Binder to a bacterial DUF2958 domain: interface notes

The target is a DUF2958 domain-containing protein from Bacteria. The binder is a 67-residue helical minibinder. Every structure and effect on this page is a model's prediction: plausible, but not tested in the laboratory.

Target sequence: MFSTLRHFINISQLSSLQSYLAGEERQYFLSLLKDLENRILHMPTPYETTEQGIAAPVSLHYFKGGSDWYIVEKDSSGEQLQAFGYACLNGDKINAEMGYINIEELIKCDVEFDLYWTPTALRNVIDKKYITIEESSYETYEEADLI

Starting design: MREIIIEALRRMGMSEKVIEVAVKQMEEYSGLTDEEAKEAVREVEKKIAKGHPPDPHLLLVALLKMR

The two are predicted to dock like this:
Amino acid sequence: MFSTLRHFINISQLSSLQSYLAGEERQYFLSLLKDLENRILHMPTPYETTEQGIAAPVSLHYFKGGSDWYIVEKDSSGEQLQAFGYACLNGDKINAEMGYINIEELIKCDVEFDLYWTPTALRNVIDKKYITIEESSYETYEEADLI
Amino acid sequence: MREIIIEALRRMGMSEKVIEVAVKQMEEYSGLTDEEAKEAVREVEKKIAKGHPPDPHLLLVALLKMR
């Protein structure tokens, strides 16, 4: 049972994952989910990334449509699951900013948890000049300028 | 522009260790003018005045975005 991860993923995605765990790709998805569970368990909590500056790791990524949420710290100390990170709504880089992000609100809005996110430094998601052009999913062509 | 950023971080209550990291990362903002740095500082200070706890990422990311 992925007792930590389940609180970070919307119900629709959870159902799909449970179905995959019953199918032919079970071992692949078990490994993926164990890695994500472990990442969430050990990711920074409030203020733990301040001494890393813009090198702070972005542990999680959420997306829906053209919007992105990049999470650097989790905060499960209150009644609602909160986070601190960089939000870029509808690809609007001008208004994108660091701030508090309510994970429970993302889940209620069916925002998609990025199962395939590889943690990277905060500067890499903000300043595209550090991002190397690679063969990525087709959708990056639509939502981000190629470097 | 360095002095503006250092003083802003001090006003935010950041430790000398956090300020040292920000200074080491300043080449990432080497193209900014003093006026651009002051603008980023003003926006972050507004956010803190509205209740956001001080955090160096607010300023460092604002600076990086302006490049």

The starting design sits across a groove with two different sides. On one side is the target's helical stretch Thr49 to Gln52 and the loop that follows it, Gly53 to Ala56. On the other are strand residues Phe84, Tyr86 and Ala96 to Tyr100, with the helix carrying Leu122, Arg123 and Ile126 alongside. Helix 2 of the binder covers the first side: Lys17 pairs with the target's Glu51, Val18 lies against Thr50 and Glu51, and Gln25 hydrogen-bonds to the backbone of Gln52 and Ile54. Helix 4 fills the middle with Leu58, Leu60, Val61 and Leu64, while His57 bonds to Thr49 and Lys65 reaches the backbone of Ile94 and Ala96. The loop before helix 4 places His52 and Pro53 by Tyr100, and Asp55 near Phe84 and the acidic Glu73. Lys47, in helix 3, pairs with Glu97.

1. The first design carries V18D, in helix 2. Binding of this binder to the target, given V18D, is predicted to drop sharply, so the parent sequence stays as it is. Val18 rests on the target's Thr50 and Glu51. With aspartate there, the model no longer finds a clear placement for the binder, so no new contacts can be read. A likely reason is charge: the mutation sets an acid where the valine touches Glu51.

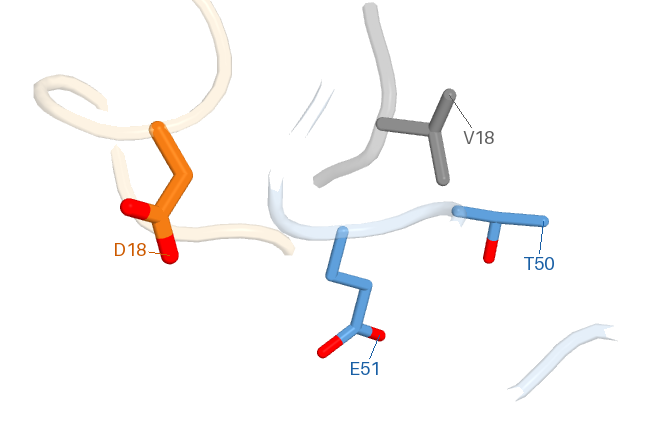
Close-up of V18D laid onto the earlier design's pose, with the old side chain in gray, the new one in orange and the target's Thr50 and Glu51 in blue. Each close-up shows one of several predicted models, with close polar atoms joined by dashes; some don't hold up in repeat predictions, and the text doesn't count them.

2. This design joins V18I + L64I, one mutation in helix 2 and one in helix 4. Together, V18I + L64I are predicted to weaken binding greatly, and neither is kept. In the parent sequence, Val18 touches Thr50 and Glu51, and Leu64 touches the target's Arg123 and Ile126. Both replacements stay greasy, yet the predicted pose becomes unreliable. The old contacts don't explain why, and the pair can't be split into separate effects.

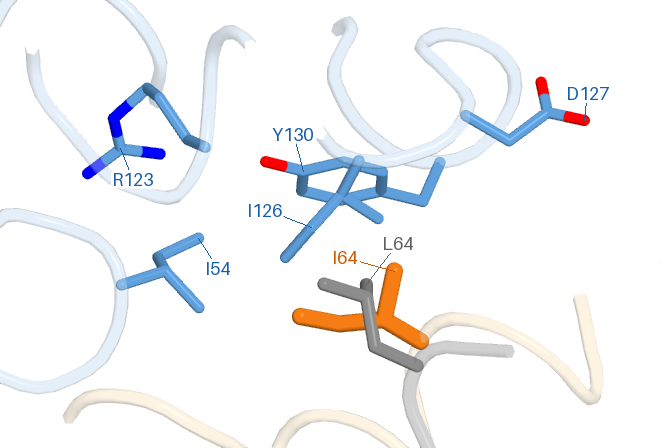
Close-up of L64I, with the target's Ile54, Arg123, Ile126, Asp127 and Tyr130.

3. Here the mutation is V18H. Predicted affinity for the target after V18H: reduced, though the binder still has a readable pose. The parent sequence is unchanged. His18 leaves Thr50 and Glu51 and lies against the target's Tyr47 instead. Nearby, Lys17 no longer packs on Glu51, and Gln25 loses its hydrogen bond to the backbone of Gln52. Asp55 gains a hydrogen bond to Thr50, which does not seem to compensate. Histidine is larger and more polar than valine, which may be why it doesn't fit the same spot.

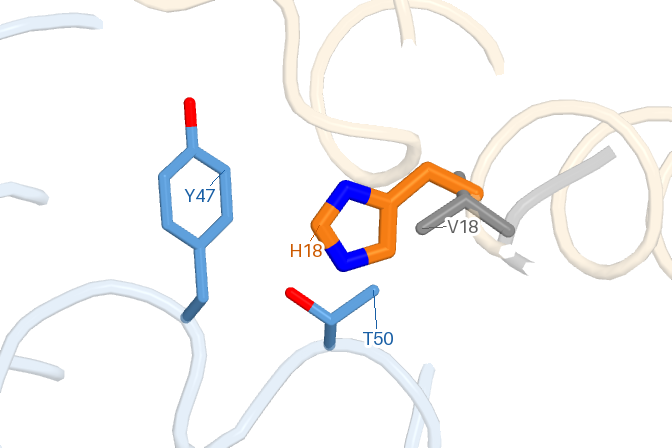
Close-up of V18H, with the old binder laid onto the new pose and the target's Tyr47 and Thr50 shown.

4. Y29Q changes a residue near the end of helix 2. Upon Y29Q, the complex with the target is predicted to form far less readily, and Tyr29 stays. In the parent sequence this tyrosine only grazes the target's Ile54, so little visible contact is at stake, yet the model loses its hold on the binding pose. Losing the aromatic ring may matter, but the contacts alone don't account for so large an effect.

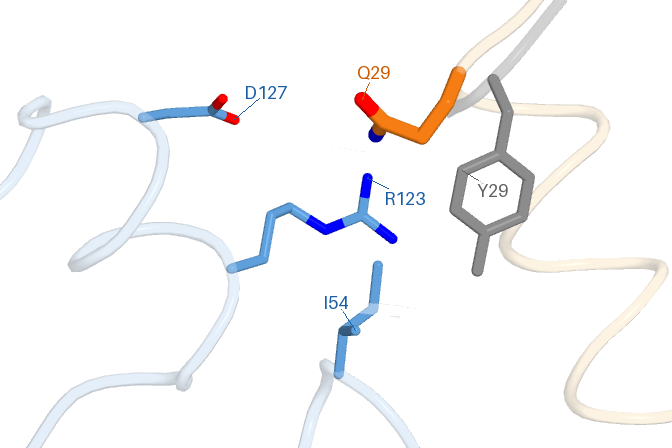
Close-up of Y29Q, with the target's Ile54, Arg123 and Asp127.

5. This design combines P53I + K65F, in the loop and in helix 4. Binding of this binder to the target, given P53I + K65F, is predicted to fall steeply, and both mutations are dropped. Pro53 lies on the target's Tyr100. Lys65 packs on Tyr86 and Ala96 and hydrogen-bonds to the backbone of Ile94 and Ala96. Phenylalanine cannot make those side-chain hydrogen bonds, which may contribute, but the share of each mutation is unknown. No dependable pose remains to inspect.

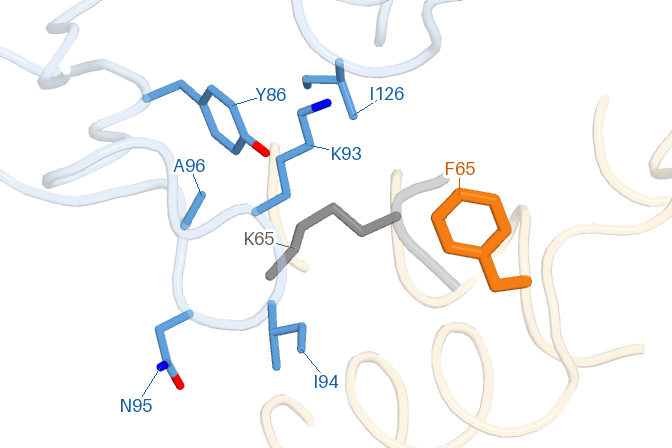
Close-up of K65F laid onto the earlier design's pose, with the target's Tyr86, Lys93, Ile94, Asn95, Ala96 and Ile126.

6. P56K alters the start of helix 4. P56K is predicted to weaken binding severely, so the proline remains. Pro56 packs on the target's Thr50. Once lysine replaces it, the modelled binder has no well-defined seat on the target. A compact, rigid residue gives way to a long, flexible, charged one, which probably suits this close contact poorly.

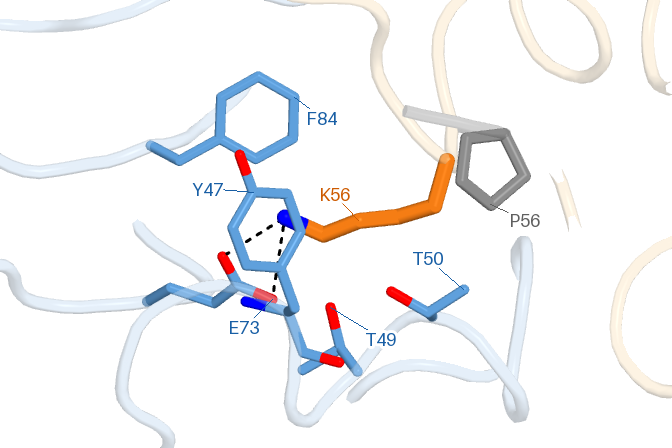
Close-up of P56K, with the target's Tyr47, Thr49, Thr50, Glu73 and Phe84.

7. Q25L is a single mutation in the middle of helix 2. Predicted affinity for the target after Q25L: strongly reduced, and Gln25 is retained. The glutamine side chain hydrogen-bonds to the backbone of the target's Gln52 and Ile54 while packing on Gly53 and Ile54. Leucine is of similar size but cannot form those hydrogen bonds, the likeliest reason that the model can't settle the complex.

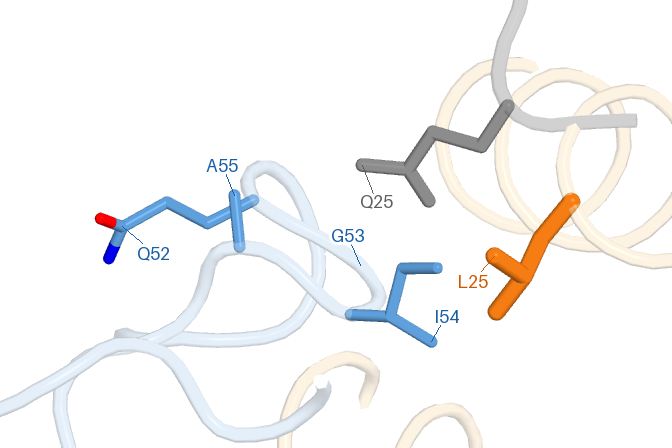
Close-up of Q25L laid onto the earlier design's pose, with the target's Gln52, Gly53, Ile54 and Ala55.

8. Q25W + K65F replaces two hydrogen-bonding residues with aromatic ones. Upon Q25W + K65F, the complex with the target is expected to form much less readily, and the parent sequence does not change. Gln25 serves the backbone of Gln52 and Ile54, and Lys65 that of Ile94 and Ala96. Neither new side chain can replace its predecessor's full set of bonds, a plausible cause of the uncertain pose, though the two effects are not separated.

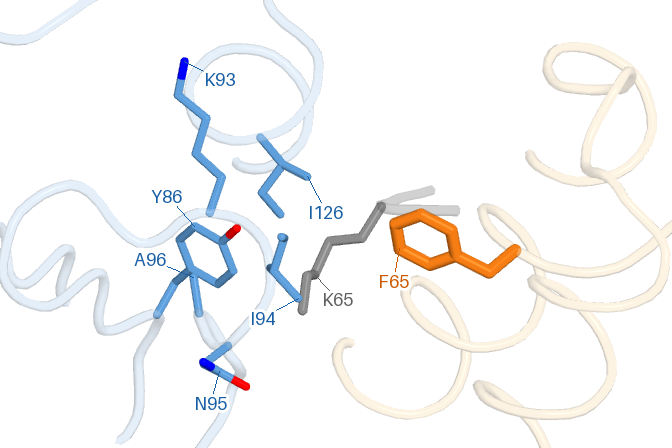
Close-up of K65F from the Q25W + K65F design, laid onto the earlier design's pose, with the target's Tyr86, Lys93, Ile94, Asn95, Ala96 and Ile126.

9. D55N acts in the loop before helix 4. Binding of this binder to the target, given D55N, is predicted to rise, and the mutation joins the parent sequence. Asp55 packs on the target's Phe84 but holds its negative charge close to Glu73. Asn55 keeps Phe84 and adds Tyr47. Elsewhere, Met26 now touches Ile54, while Lys17 loses its salt bridge with Glu51 and His57 its hydrogen bonds to the backbone of Thr49 and Gly53. Relief of the repulsion from Glu73 probably outweighs these losses.

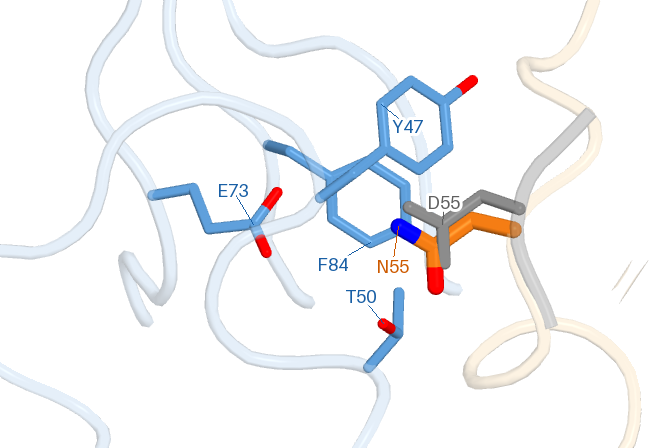
Close-up of D55N, with the target's Tyr47, Thr50, Glu73 and Phe84.

10. K47L + L58Q is built on the parent that now holds Asn55. Together, K47L + L58Q are predicted to have almost no effect on binding, and they are not carried forward. Leu47 gives up the salt bridge with the target's Glu97 but still packs on it. Gln58 keeps Leu58's contact with Met98 and also touches Phe84. Helix 2 shifts its contacts too: Met14 reaches Tyr47, while Val18 leaves Thr50 and Glu51. Gains and losses may cancel, but the pair hides what each mutation does alone.

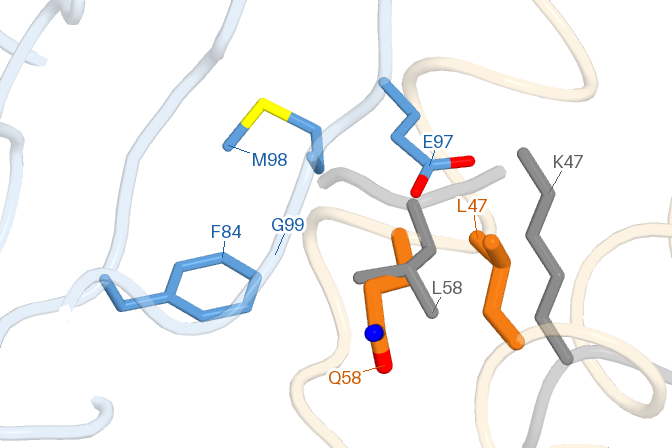
Close-up of K47L + L58Q, with the target's Phe84, Glu97, Met98 and Gly99.

11. Q25N + N55L changes helix 2 and the loop at once. Predicted affinity for the target after Q25N + N55L: greatly reduced, so Gln25 and Asn55 both stay. Gln25 bonds to the backbone of Gln52 and Ile54, and Asn55 packs on Tyr47 and Phe84. Asparagine is shorter than glutamine and may not reach as far, while leucine removes the polar group at position 55. Either could be to blame, and the model offers no trustworthy pose to decide.

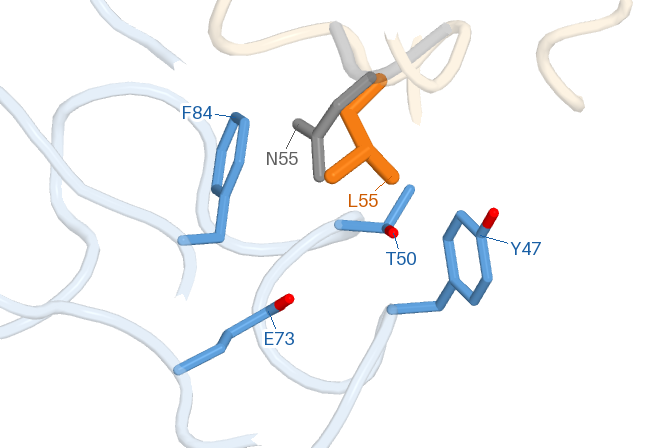
Close-up of N55L, with the target's Tyr47, Thr50, Glu73 and Phe84.

12. K65E + R67K affects the end of helix 4 and the tail. Upon K65E + R67K, the complex with the target is predicted to form less readily, and the parent sequence is kept. Lys65 hydrogen-bonds to the backbone of the target's Lys93, Ile94 and Ala96; Glu65 makes only a faint contact with Ala96, and the whole pose moves. Residue 67 has no lasting contact in either form. The lost lysine bonds are therefore the likelier cause, although the mutations are not tested apart.

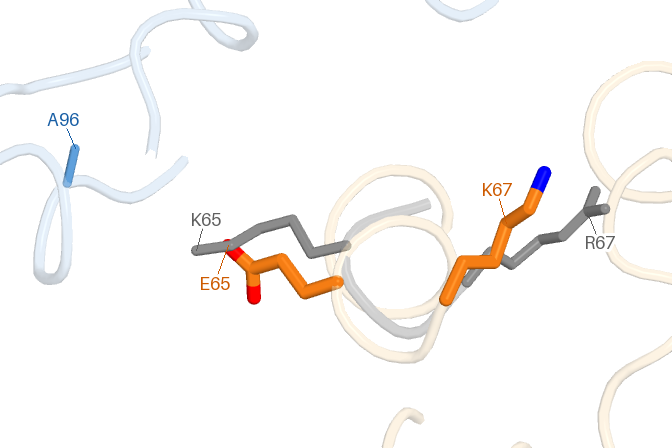
Close-up of K65E + R67K, with the old binder laid onto the new pose and the target's Ala96 shown.

13. Y29H returns to the end of helix 2. Binding of this binder to the target, given Y29H, is predicted to improve, and His29 enters the parent sequence beside Asn55. Tyr29 packs on the target's Arg123. His29 instead packs on Ile54 and Glu135 and hydrogen-bonds to Glu135. Lys17 and Val18 lose contacts with Glu51, while Met14 gains Tyr47 and Gln25 bonds to the backbone of Glu51. A smaller ring that can still bond to an acid may suit this edge better.

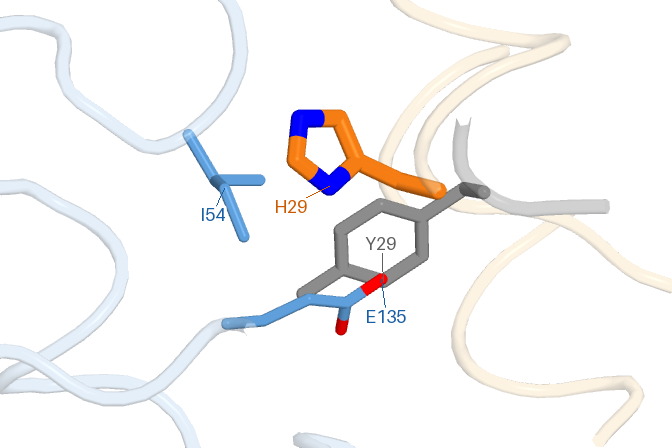
Close-up of Y29H, with the old binder laid onto the new pose and the target's Ile54 and Glu135 shown.

14. L63I lies in helix 4. L63I is predicted to weaken binding markedly, so Leu63 stays. Neither leucine nor isoleucine has a steady contact with the target here. Around it, Leu58 gains Phe84 and Lys65 gains a hydrogen bond to Tyr86, but His29 loses Glu135. These changes don't explain the size of the drop; the mutation may disturb the binder's own packing.

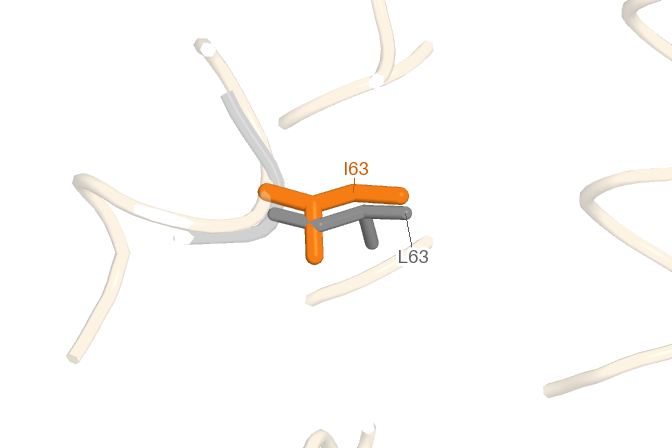
Close-up of L63I, where no target residue is close enough to be drawn.

15. K47E + L60F pairs mutations in helices 3 and 4. Predicted affinity for the target after K47E + L60F: heavily reduced, and neither is adopted. Lys47 forms a salt bridge with the target's Glu97 and hydrogen-bonds to the backbone of Met98; Glu47 faces Glu97 with a matching negative charge. Phe60 swaps Ile54 for Thr50 while keeping Gly53. Lys50 picks up a salt bridge with Glu97, but His29 loses both Ile54 and its bond to Glu135. Repulsion at Glu97 is a likely contributor, with the part played by L60F unresolved.

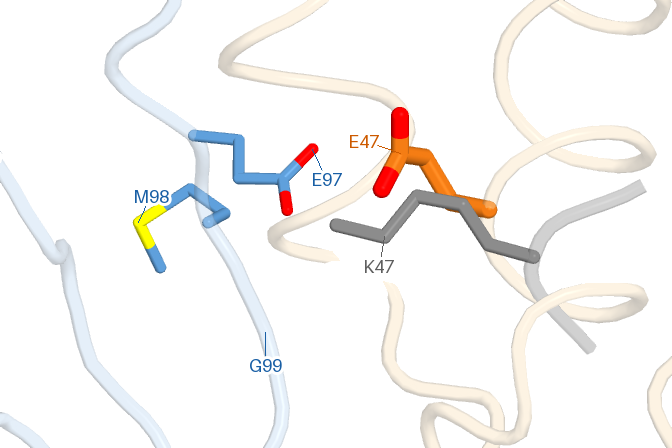
Close-up of K47E, with the target's Glu97, Met98 and Gly99.

16. H52Y + H57Q replaces two histidines, one in the loop and one in helix 4. Upon H52Y + H57Q, the complex with the target is predicted to form more readily, and both mutations enter the parent sequence. Tyr52 trades His52's contacts with Tyr100 for packing and a hydrogen bond on Glu97, while keeping Gly99. Gln57 retains the bond to Thr49, adds bonds to the backbone of Thr49 and Gly53, and packs on Phe84 and Leu122. Lys17 and Val18 settle back on Glu51. The added hydrogen bonds may explain the gain, which belongs to the pair.

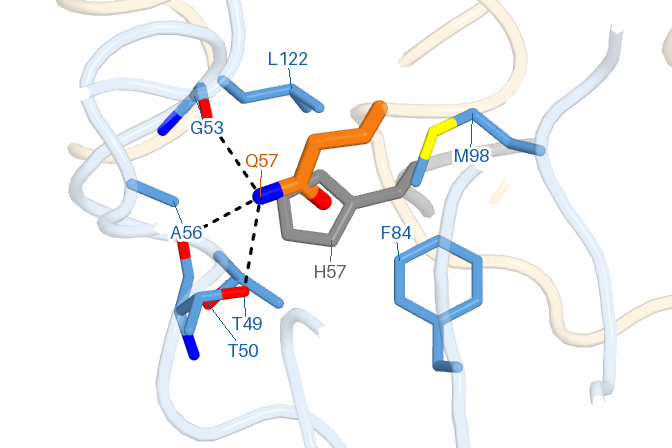
Close-up of H57Q, with the target's Thr49, Thr50, Gly53, Ala56, Phe84, Met98 and Leu122.

The last parent sequence is the best design overall, and it is predicted to bind far better than the starting one. It carries Y29H + H52Y + D55N + H57Q.

Final design: MREIIIEALRRMGMSEKVIEVAVKQMEEHSGLTDEEAKEAVREVEKKIAKGYPPNPQLLLVALLKMR

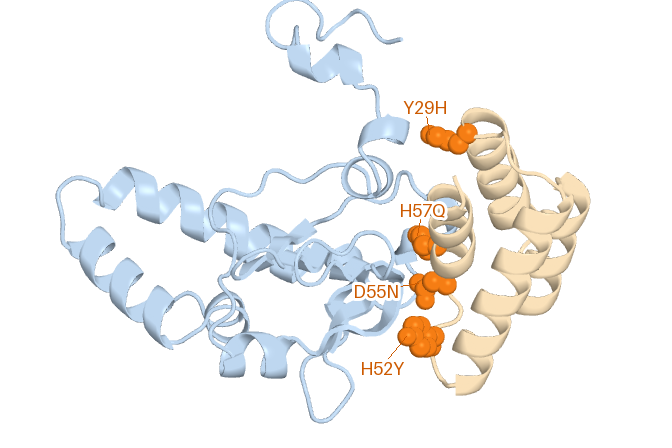
The whole final complex, with the target in pale blue, the binder in pale orange and the side chains that differ from the start as orange spheres.

What this target wants from a binder

The predictions favor a binder that matches each side of the groove. Against Thr50 and Glu51, position 18 wants a small greasy side chain: aspartate and histidine both do worse there, and isoleucine fails in a pair. Position 25 wants glutamine, which bonds to the backbone around Ile54; leucine fails alone, and tryptophan and asparagine fail in pairs. Position 29 seems to want a ring, with histidine ahead of tyrosine and glutamine poor, though its contacts explain this only in part.

In the loop, position 55 favors a polar, uncharged residue near Glu73; in the final model, Asn55 hydrogen-bonds to that acid. Proline at 56 is better than lysine. Tyrosine at 52 and glutamine at 57 look useful together, bonding to Glu97 and to Thr49 and Gly53, but their separate worth is unknown.

At position 65, a lysine that reaches the backbone near Ala96 looks valuable, since phenylalanine and glutamate both lose out, always alongside another mutation. At position 47, an acid facing Glu97 is best avoided; lysine pairs with it, yet leucine is tolerated in one combination. The greasy residues of helix 4, Leu58, Val61 and Leu64, cover Phe84, Met98 and Ile126, but no mutation tests any of them alone. Finally, Leu63 deserves care despite touching nothing on the target: a residue can matter without being part of the interface.